Biochemist: The target is the FlgN protein from Flavobacteriia, or possibly one domain of it, and the binder is a 74-residue helical miniprotein.

Target: MKSKILKDWQNREKSIEELHNDSIVWISEINFIRDEIRFLEHLLKDNYIDCLSAGLYKKIETLVNQMSFERVAGKTLEIVIKEQEAVLSNLIKTNSVLSNKNYLDNHRKLEFEMDSFAAKYKRIKKEIFEIIENVMKQKEQKKLLS

Starting binder: MRKEILAEIFKLVLKVLKENGLDDDILKELENQFKNDTNPFVFSSYKLIYKYSDDPEIDRKMFKLFKEWFESKK

Here is the predicted structure of the unmutated complex.
Amino acid sequence: MKSKILKDWQNREKSIEELHNDSIVWISEINFIRDEIRFLEHLLKDNYIDCLSAGLYKKIETLVNQMSFERVAGKTLEIVIKEQEAVLSNLIKTNSVLSNKNYLDNHRKLEFEMDSFAAKYKRIKKEIFEIIENVMKQKEQKKLLS
Amino acid sequence: MRKEILAEIFKLVLKVLKENGLDDDILKELENQFKNDTNPFVFSSYKLIYKYSDDPEIDRKMFKLFKEWFESKK
Repeated sequence: MKSKILKDWQNREKSIEELHNDSIVWISEINFIRDEIRFLEHLLKDNYIDCLSAGLYKKIETLVNQMSFERVAGKTLEIVIKEQEAVLSNLIKTNSVLSNKNYLDNHRKLEFEMDSFAAKYKRIKKEIFEIIENVMKQKEQKKLLS
Repeated sequence: MRKEILAEIFKLVLKVLKENGLDDDILKELENQFKNDTNPFVFSSYKLIYKYSDDPEIDRKMFKLFKEWFESKK
């Protein structure tokens, strides 16, 4: 709650350096999420038979589809961020960054979209870990009963 | 090497809990899981970080440790 209020205030008065730094951070986050998705897909594949035995086929299918959408969303955001950086570079040349309402509004929209993208991915990741925990518990119980 | 991975996870969760002022009962249960059963400990640690941390660097470090832990079971 506190960080949201501070973020709104900071976004309203960001310097040119801060606007550029946002783009650097966003690209880094997209790259990390892309790499993590590759591991999560591998993790689900390795545990697929155990997931079917636990009756989780539909849940796994939903999560794989959601990760696929996240991969596409990340690529789209990366393209838009790079386009916005090109706009920023041109506005710096004319000393018009902080007076350009369209650029600043697009930056705020992009910040919201990045926050939504990261939050959705974080929820997907949590659900996958819960499935893997459940599968490992069930596998352990089957060993004890055998 | 596996004990070292778990120790790093424990350090990370302690940092998150300390920053949030959480009570000793949560810490005591986490310590018990650490000593007795590694699977519950790792997943409990992730849940606590998920609930109490918004720091992307902490989340990335926990993910890396989870990956190392999971691969060490094989």

What is the site like?

Structural biologist: It is helical, with hydrophobic target residues such as Phe39, Leu40, Leu43, Phe129 and Met136 among charged ones such as Glu29, Asp46, Lys122, Lys125 and Glu133. The binder meets it mainly through helices 3 and 4. The structures and binding effects here are predictions, presumably reasonable but not measured.

Biochemist: Each design swaps binder residues in the parent, the best design so far. Consider glutamate in place of both Lys47 and Arg60, and glutamine in place of Asp54. Lys47 pairs with target Glu133, Arg60 rests on target Phe32, and Asp54 grazes target Lys122. Is binding predicted to rise, fall or hold?

Structural biologist: It falls sharply, and no reliable pose emerges. Two positive charges turn negative near target acids, so repulsion is plausible, though no swap is isolated.

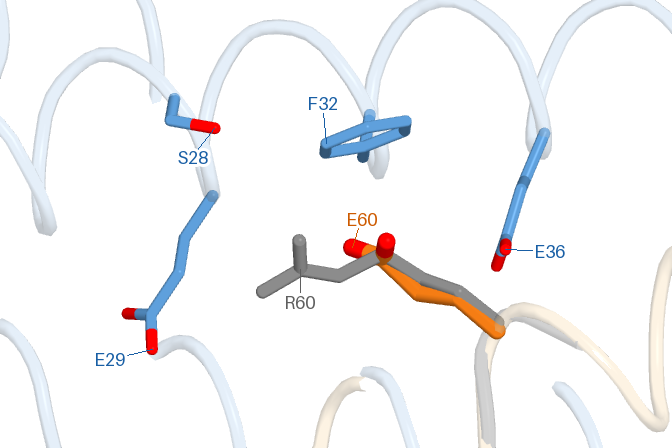
Glutamate in place of Arg60, overlaid on the parent's pose near target Glu29, Phe32 and Glu36, with the old side chain gray, the new orange and target residues blue. Here and below, any dashes link polar atoms that lie close in one sampled model; the discussion ignores those that don't recur across predictions.

Biochemist: Take isoleucine in place of Phe43, histidine in place of Arg60 and tyrosine in place of Phe66. On the target, Phe43 covers Ile132, Glu133 and Met136, Arg60 meets Phe32, and Phe66 touches Phe39 and Phe129. Tighter or looser?

Structural biologist: Much looser by prediction, with no dependable placement. Shrinking one ring and adding a hydroxyl to another may spoil the hydrophobic fit.

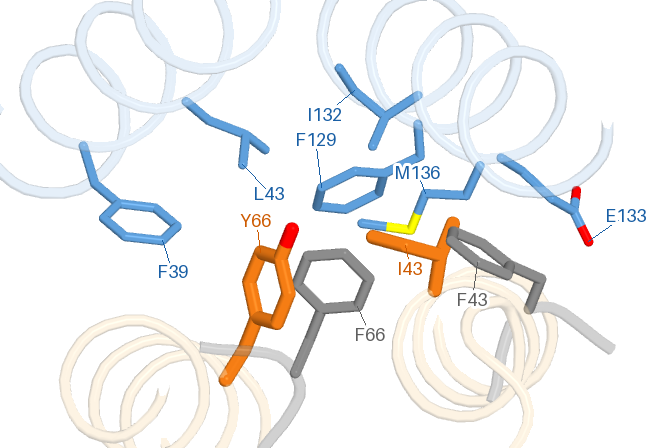
Isoleucine in place of Phe43 and tyrosine in place of Phe66, with target Phe39, Phe129, Ile132 and Met136.

Biochemist: Tyr46 lies against target Lys126 and Phe129, Tyr50 against target Lys122 and Lys126, and Pro56 just reaches target Glu29. Is binding lower or higher with tryptophan in place of Tyr46, asparagine in place of Tyr50 and lysine in place of Pro56?

Structural biologist: Higher in the prediction, so this becomes the parent. Trp46 keeps the same partners, Asn50 only brushes the lysines, and Lys56 forms a salt bridge with target Glu29. The broader ring and new charge pair may both help, but their shares are unknown.

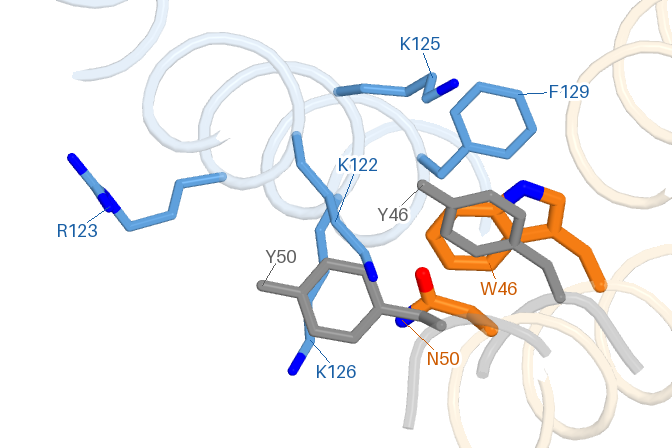
Tryptophan in place of Tyr46 and asparagine in place of Tyr50, with target Lys122, Lys126 and Phe129.

Biochemist: Trp46 covers target Lys126 and Phe129, while Phe63 nestles among target Glu36, Phe39, Leu40, Lys125 and Phe129. Claim: leucine in place of Trp46 with histidine in place of Phe63 beats the parent. Agree?

Structural biologist: Disagree; predicted binding is far worse, and the pose is uncertain. Leucine offers less surface, and polar histidine probably suits that largely greasy pocket poorly.

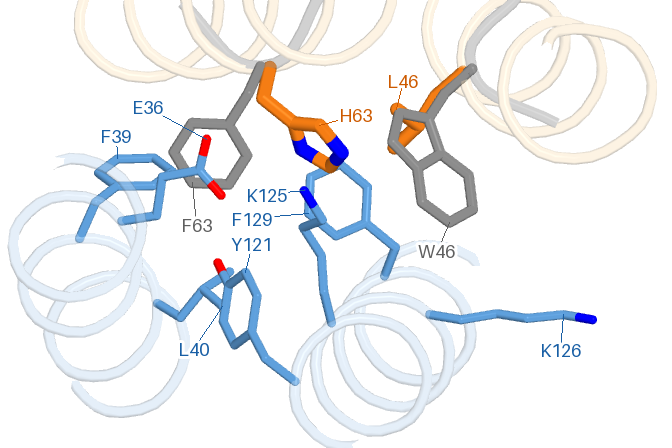
Histidine in place of Phe63 and leucine in place of Trp46, overlaid on the parent's pose by target Phe39, Leu40 and Phe129.

Biochemist: Phe34 has no lasting target contact, and Phe70 touches target Phe39, Leu43 and Met136. Does tyrosine in place of each gain affinity?

Structural biologist: Yes, predicted affinity improves, and both swaps carry forward. Tyr70 gives up Met136 but stays on Phe39 and Leu43, and hydrogen-bonds to target Asp46 and Asn47. Binder Lys74 also gains a salt bridge to that aspartate. Tyr34 stays off the interface, so the likelier cause is Tyr70's hydroxyl finding partners at the hydrophobic patch's edge.

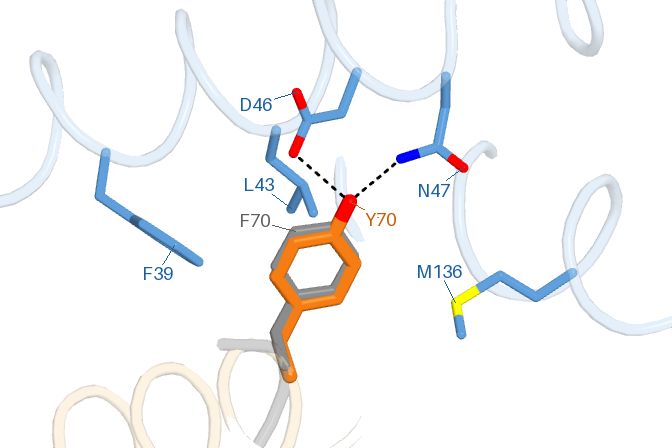
Tyrosine in place of Phe70, with target Phe39, Leu43, Asp46 and Asn47.

Biochemist: Consider alanine in place of Val42 and tyrosine in place of both Phe63 and Phe66. Val42 has no steady target partner, Phe63 fills its pocket, and Phe66 meets target Phe39, Leu43 and Phe129. Does this raise, lower or preserve binding?

Structural biologist: It lowers predicted binding greatly, leaving no trustworthy pose. Unlike Tyr70's hydroxyl, these may lack polar partners where the rings normally sit.

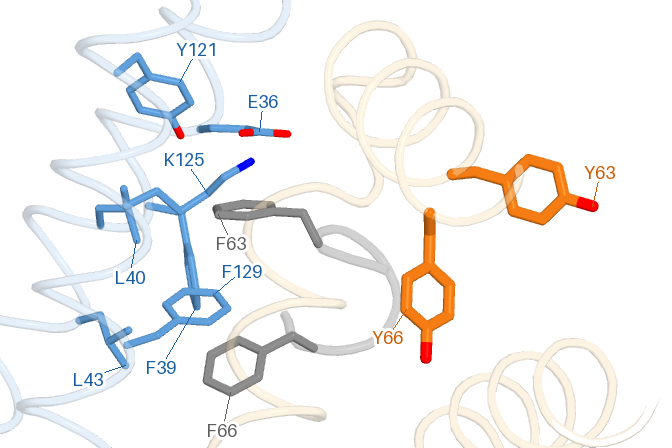
Tyrosine in place of Phe63 and Phe66, overlaid on the parent's pose by target Phe39, Leu40, Leu43 and Phe129.

Biochemist: Tighter or looser with proline in place of Lys3, lysine in place of Asn39 and tyrosine in place of Phe63? Lys3 is off the interface, Asn39 skims target Met136 and Glu140, and Phe63 occupies the pocket.

Structural biologist: Far looser, as modelled. Pro3 stays clear of the target, and Lys39 leans on Met136. Tyr63 leaves target Leu40, Lys125 and Phe129 for Phe32 and hydrogen bonds with Asp35. Its hydroxyl seems to draw the ring out of the pocket.

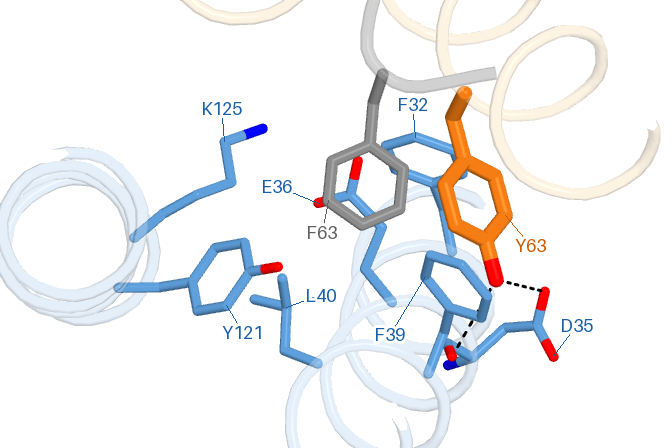
Tyrosine in place of Phe63, with target Phe32, Asp35, Phe39 and Leu40.

Biochemist: Is binding lower or higher with lysine in place of Ser44, which has no regular target contact, and tyrosine in place of the pocket residue Phe63?

Structural biologist: Much lower, the prediction says. Lys44 finds no partner, and Tyr63 again bonds to target Asp35 while losing the same three contacts, which points toward the tyrosine.

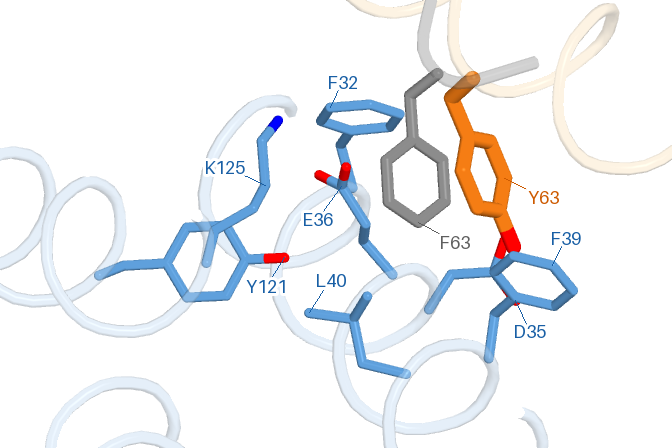
Tyrosine in place of Phe63, beside target Asp35, Glu36 and Phe39.

Biochemist: Claim: lysine in place of Asn39, at the fringe of target Met136 and Glu140, with tyrosine in place of the pocket's Phe63, binds better than the parent. Agree?

Structural biologist: Disagree; it is predicted to bind far worse. Lys39 rests on Met136, and Tyr63 bonds to the backbone of target Asp35. So the earlier proline is not needed for a large loss.

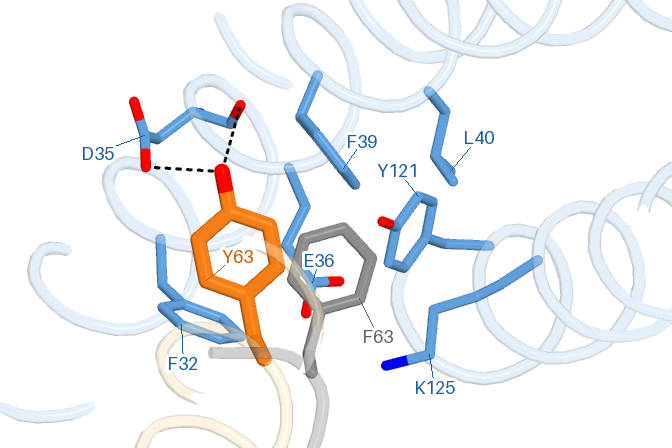
Tyrosine in place of Phe63, near target Phe32, Asp35 and Phe39.

Biochemist: Ala7 sits in helix 1, away from the interface, while Phe63 reaches target Leu40 and Phe129. Does lysine in place of Ala7 with tyrosine in place of Phe63 gain affinity?

Structural biologist: No, computed affinity drops steeply. Lys7 makes no steady target contact, and the rest of the interface changes little apart from Tyr63 turning to target Asp35. That hydrogen bond apparently cannot repay the lost packing.

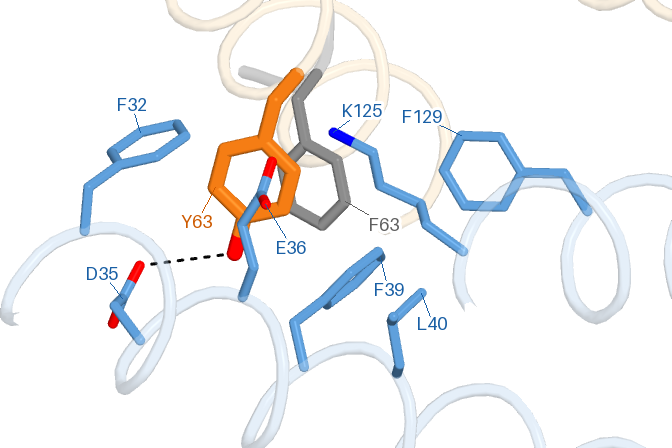
Tyrosine in place of Phe63, with target Asp35, Leu40 and Phe129.

Biochemist: Consider lysine in place of both Glu31 and Ser44, neither steadily touching the target, plus tyrosine in place of Phe63 in the pocket. Does binding rise, fall or hold?

Structural biologist: It falls a long way in the prediction. Neither lysine engages the target, and Tyr63 again trades its pocket for target Phe32 and Asp35. Extra positive charge there offers no evident rescue.

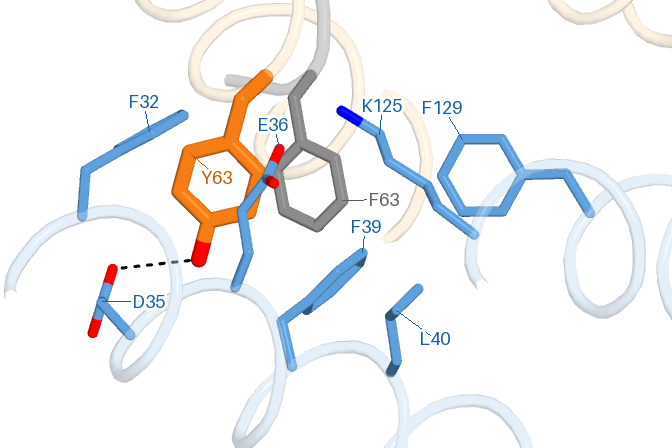
Tyrosine in place of Phe63, among target Phe32, Asp35 and Lys125.

Biochemist: Take histidine in place of Phe43, aspartate in place of Asn50 and tryptophan in place of Phe63. Phe43 covers target Ile132, Glu133 and Met136, Asn50 brushes target Lys122 and Lys126, and Phe63 holds the pocket. Tighter or looser?

Structural biologist: Predicted to be much looser. Trp63 keeps the pocket contacts and adds target Phe32, and Asp50 pairs with Lys122, but His43 retains only Glu133. Lost hydrophobic cover at 43 may be the cost, or tryptophan may crowd the pocket.

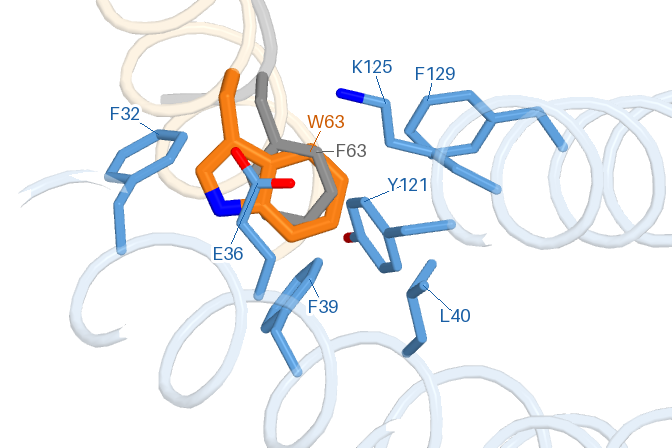
Tryptophan in place of Phe63, with target Phe32, Phe39, Leu40 and Phe129.

Biochemist: Is binding lower or higher with glutamate in place of Asp25, which lies off the interface, and tyrosine in place of Phe63, which packs into the pocket?

Structural biologist: Far lower, as computed. Glu25 stays off the interface, Tyr63 turns to target Asp35, and binder Phe66 loses target Phe129. With so mild a companion swap, the tyrosine is again the likely cause.

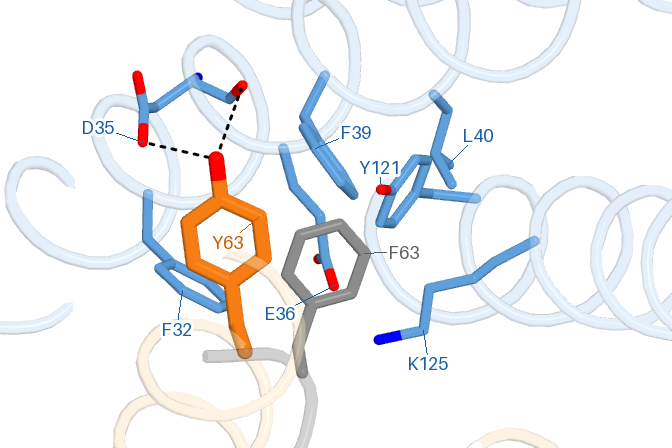
Tyrosine in place of Phe63, alongside target Phe32, Asp35 and Glu36.

Biochemist: Lys47 pairs with target Glu133, and Tyr70 bonds to target Asp46 and Asn47. Claim: aspartate in place of Lys47 with glutamate in place of Tyr70 improves on the parent. Agree?

Structural biologist: Disagree; modelled binding is much weaker, and the pose shifts. Asp47 faces a like charge in Glu133, while Glu70 still touches target Phe39 and Leu43 but loses the hydrogen bonds. Both acids are probably unwelcome near target carboxylates.

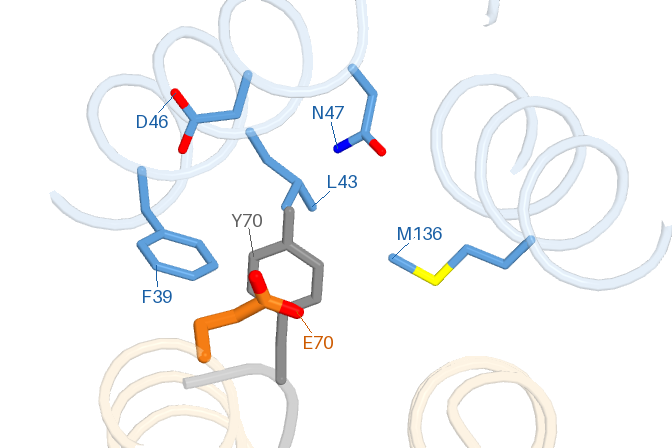
Glutamate in place of Tyr70, with target Leu43, Asp46 and Asn47.

Biochemist: Phe63 lines the pocket, and Lys74 bonds to target His42 and pairs with target Asp46. Does leucine in place of Phe63 with glutamine in place of Lys74 gain affinity?

Structural biologist: No, predicted affinity falls, though less steeply than in the Tyr63 designs. Leu63 keeps target Glu36, Phe39 and Phe129 but misses Leu40 and Lys125, and Gln74 lets go of the target. Leucine seems to have suitable chemistry but too little bulk, though the lost salt bridge may also matter.

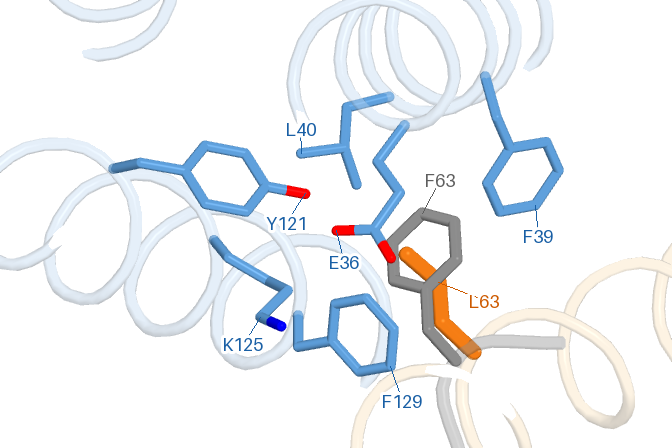
Leucine in place of Phe63, with target Glu36, Phe39, Leu40 and Phe129.

Biochemist: Consider serine in place of Gln33, which has no steady target contact, and phenylalanine in place of Tyr70, which bonds to target Asp46 and Asn47. Is binding raised, lowered or preserved?

Structural biologist: Lowered greatly, in the prediction. Phe70 touches target Phe39, Leu43, Asp46 and Met136 but cannot make those hydrogen bonds. Ser33 stays off the interface, so this supports the hydroxyl's value, although an effect of serine on the fold remains possible.

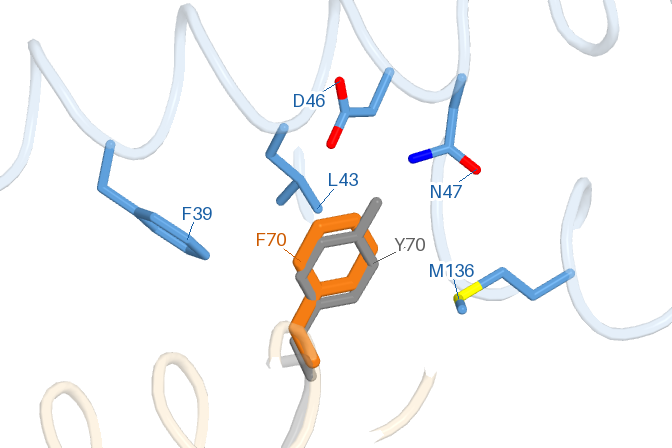
Phenylalanine in place of Tyr70, with target Leu43, Asp46, Asn47 and Met136.

Biochemist: Tighter or looser with leucine in place of Phe43, lysine in place of Arg60 and arginine in place of Phe63? On the target, Phe43 covers Ile132, Glu133 and Met136, Arg60 lies on Phe32, and Phe63 fills the pocket.

Structural biologist: Far looser by prediction, without a credible pose. Burying arginine beside target Lys125 is probably costly, and leucine may cover less surface at 43.

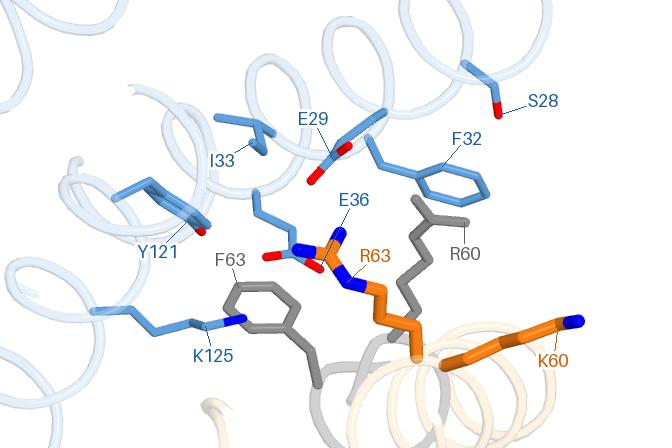
Arginine in place of Phe63 and lysine in place of Arg60, overlaid on the parent's pose near target Phe32, Glu36 and Lys125.

Biochemist: Asn50 grazes target Lys122 and Lys126, Asp54 now pairs with that Lys122, and Arg60 lies on target Phe32. Is binding lower or higher with threonine in place of Asn50, arginine in place of Asp54 and glutamate in place of Arg60?

Structural biologist: Lower, as modelled. Thr50 hydrogen-bonds to target Lys125 and Glu60 stays on Phe32, but Arg54 has no partner, and binder Lys56 loses its salt bridge to target Glu29. The broken charge pairs may outweigh the new bond.

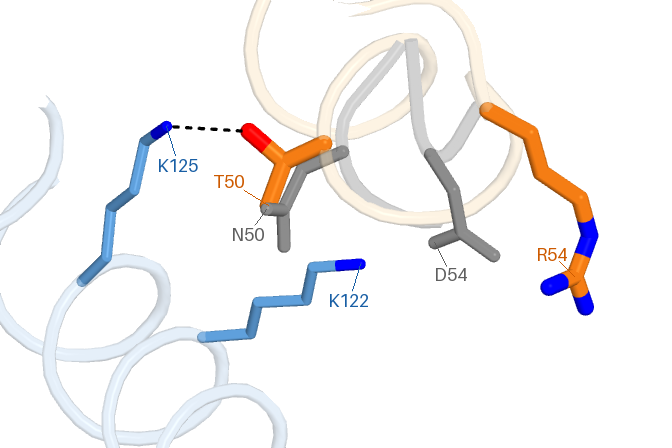
Threonine in place of Asn50 and arginine in place of Asp54, with the parent overlaid on the new pose by target Lys122 and Lys125.

Biochemist: Trp46 covers target Lys126 and Phe129, Asp59 pairs with target Lys125, and Lys74 holds target His42 and Asp46. Claim: tyrosine in place of Trp46, leucine in place of Asp59 and glutamine in place of Lys74 make a better binder. Agree?

Structural biologist: Disagree; it is expected to bind far worse. Tyr46 keeps Phe129 and bonds to target Glu36, but both salt bridges vanish, and binder Phe63 loses much of its pocket. Those charge pairs may help seat helix 4.

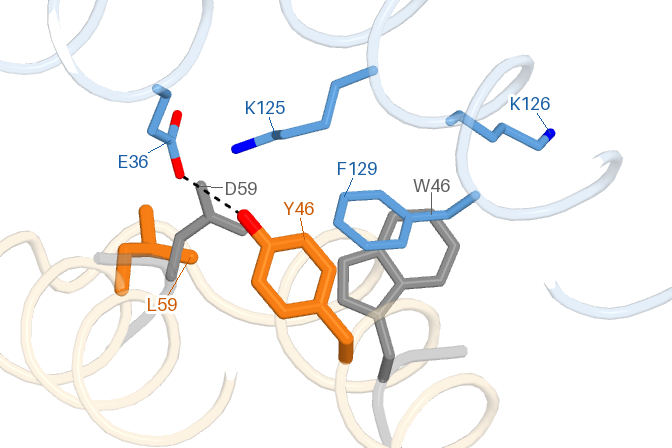
Tyrosine in place of Trp46 and leucine in place of Asp59, with target Glu36, Lys125 and Phe129.

Biochemist: Which design is best overall?

Structural biologist: The one carrying Tyr34, Trp46, Asn50, Lys56 and Tyr70. It is predicted to bind far better than the start, with a confidently modelled interface.

Final binder: MRKEILAEIFKLVLKVLKENGLDDDILKELENQYKNDTNPFVFSSWKLINKYSDDKEIDRKMFKLFKEWYESKK

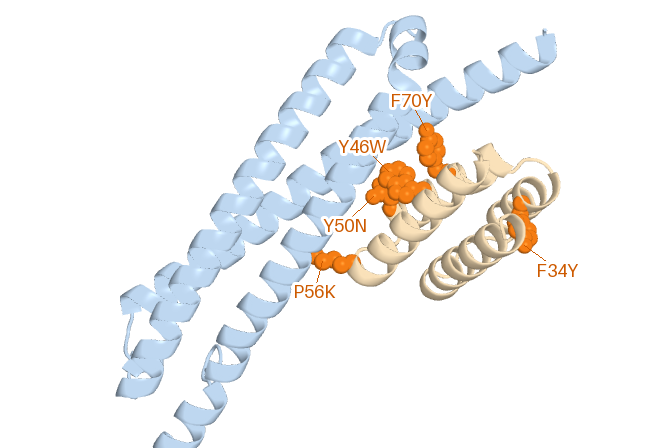
The whole final complex, with the target pale blue, the binder pale orange and side chains that differ from the start as orange spheres.

Biochemist: So what does this target want from a binder?

Structural biologist: The predictions favor an aromatic core: binder Phe63 in the pocket by target Phe39, Leu40 and Phe129, Phe66 beside it, Phe43 over target Ile132 and Met136, and Trp46 on target Lys126 and Phe129. At 70 they favor tyrosine, whose hydroxyl reaches target Asp46 and Asn47. Around the core they favor complementary charges: binder Lys47, Lys56 and Lys74 facing target Glu133, Glu29 and Asp46, and binder Asp54 and Asp59 facing target Lys122 and Lys125.

They argue against smaller or more polar core residues, reversed or neutralized rim charges, and most consistently tyrosine at 63. Since swaps always come in groups, each preference is an inference, but a hydroxyl seems to pay only where it finds a partner without unseating its ring.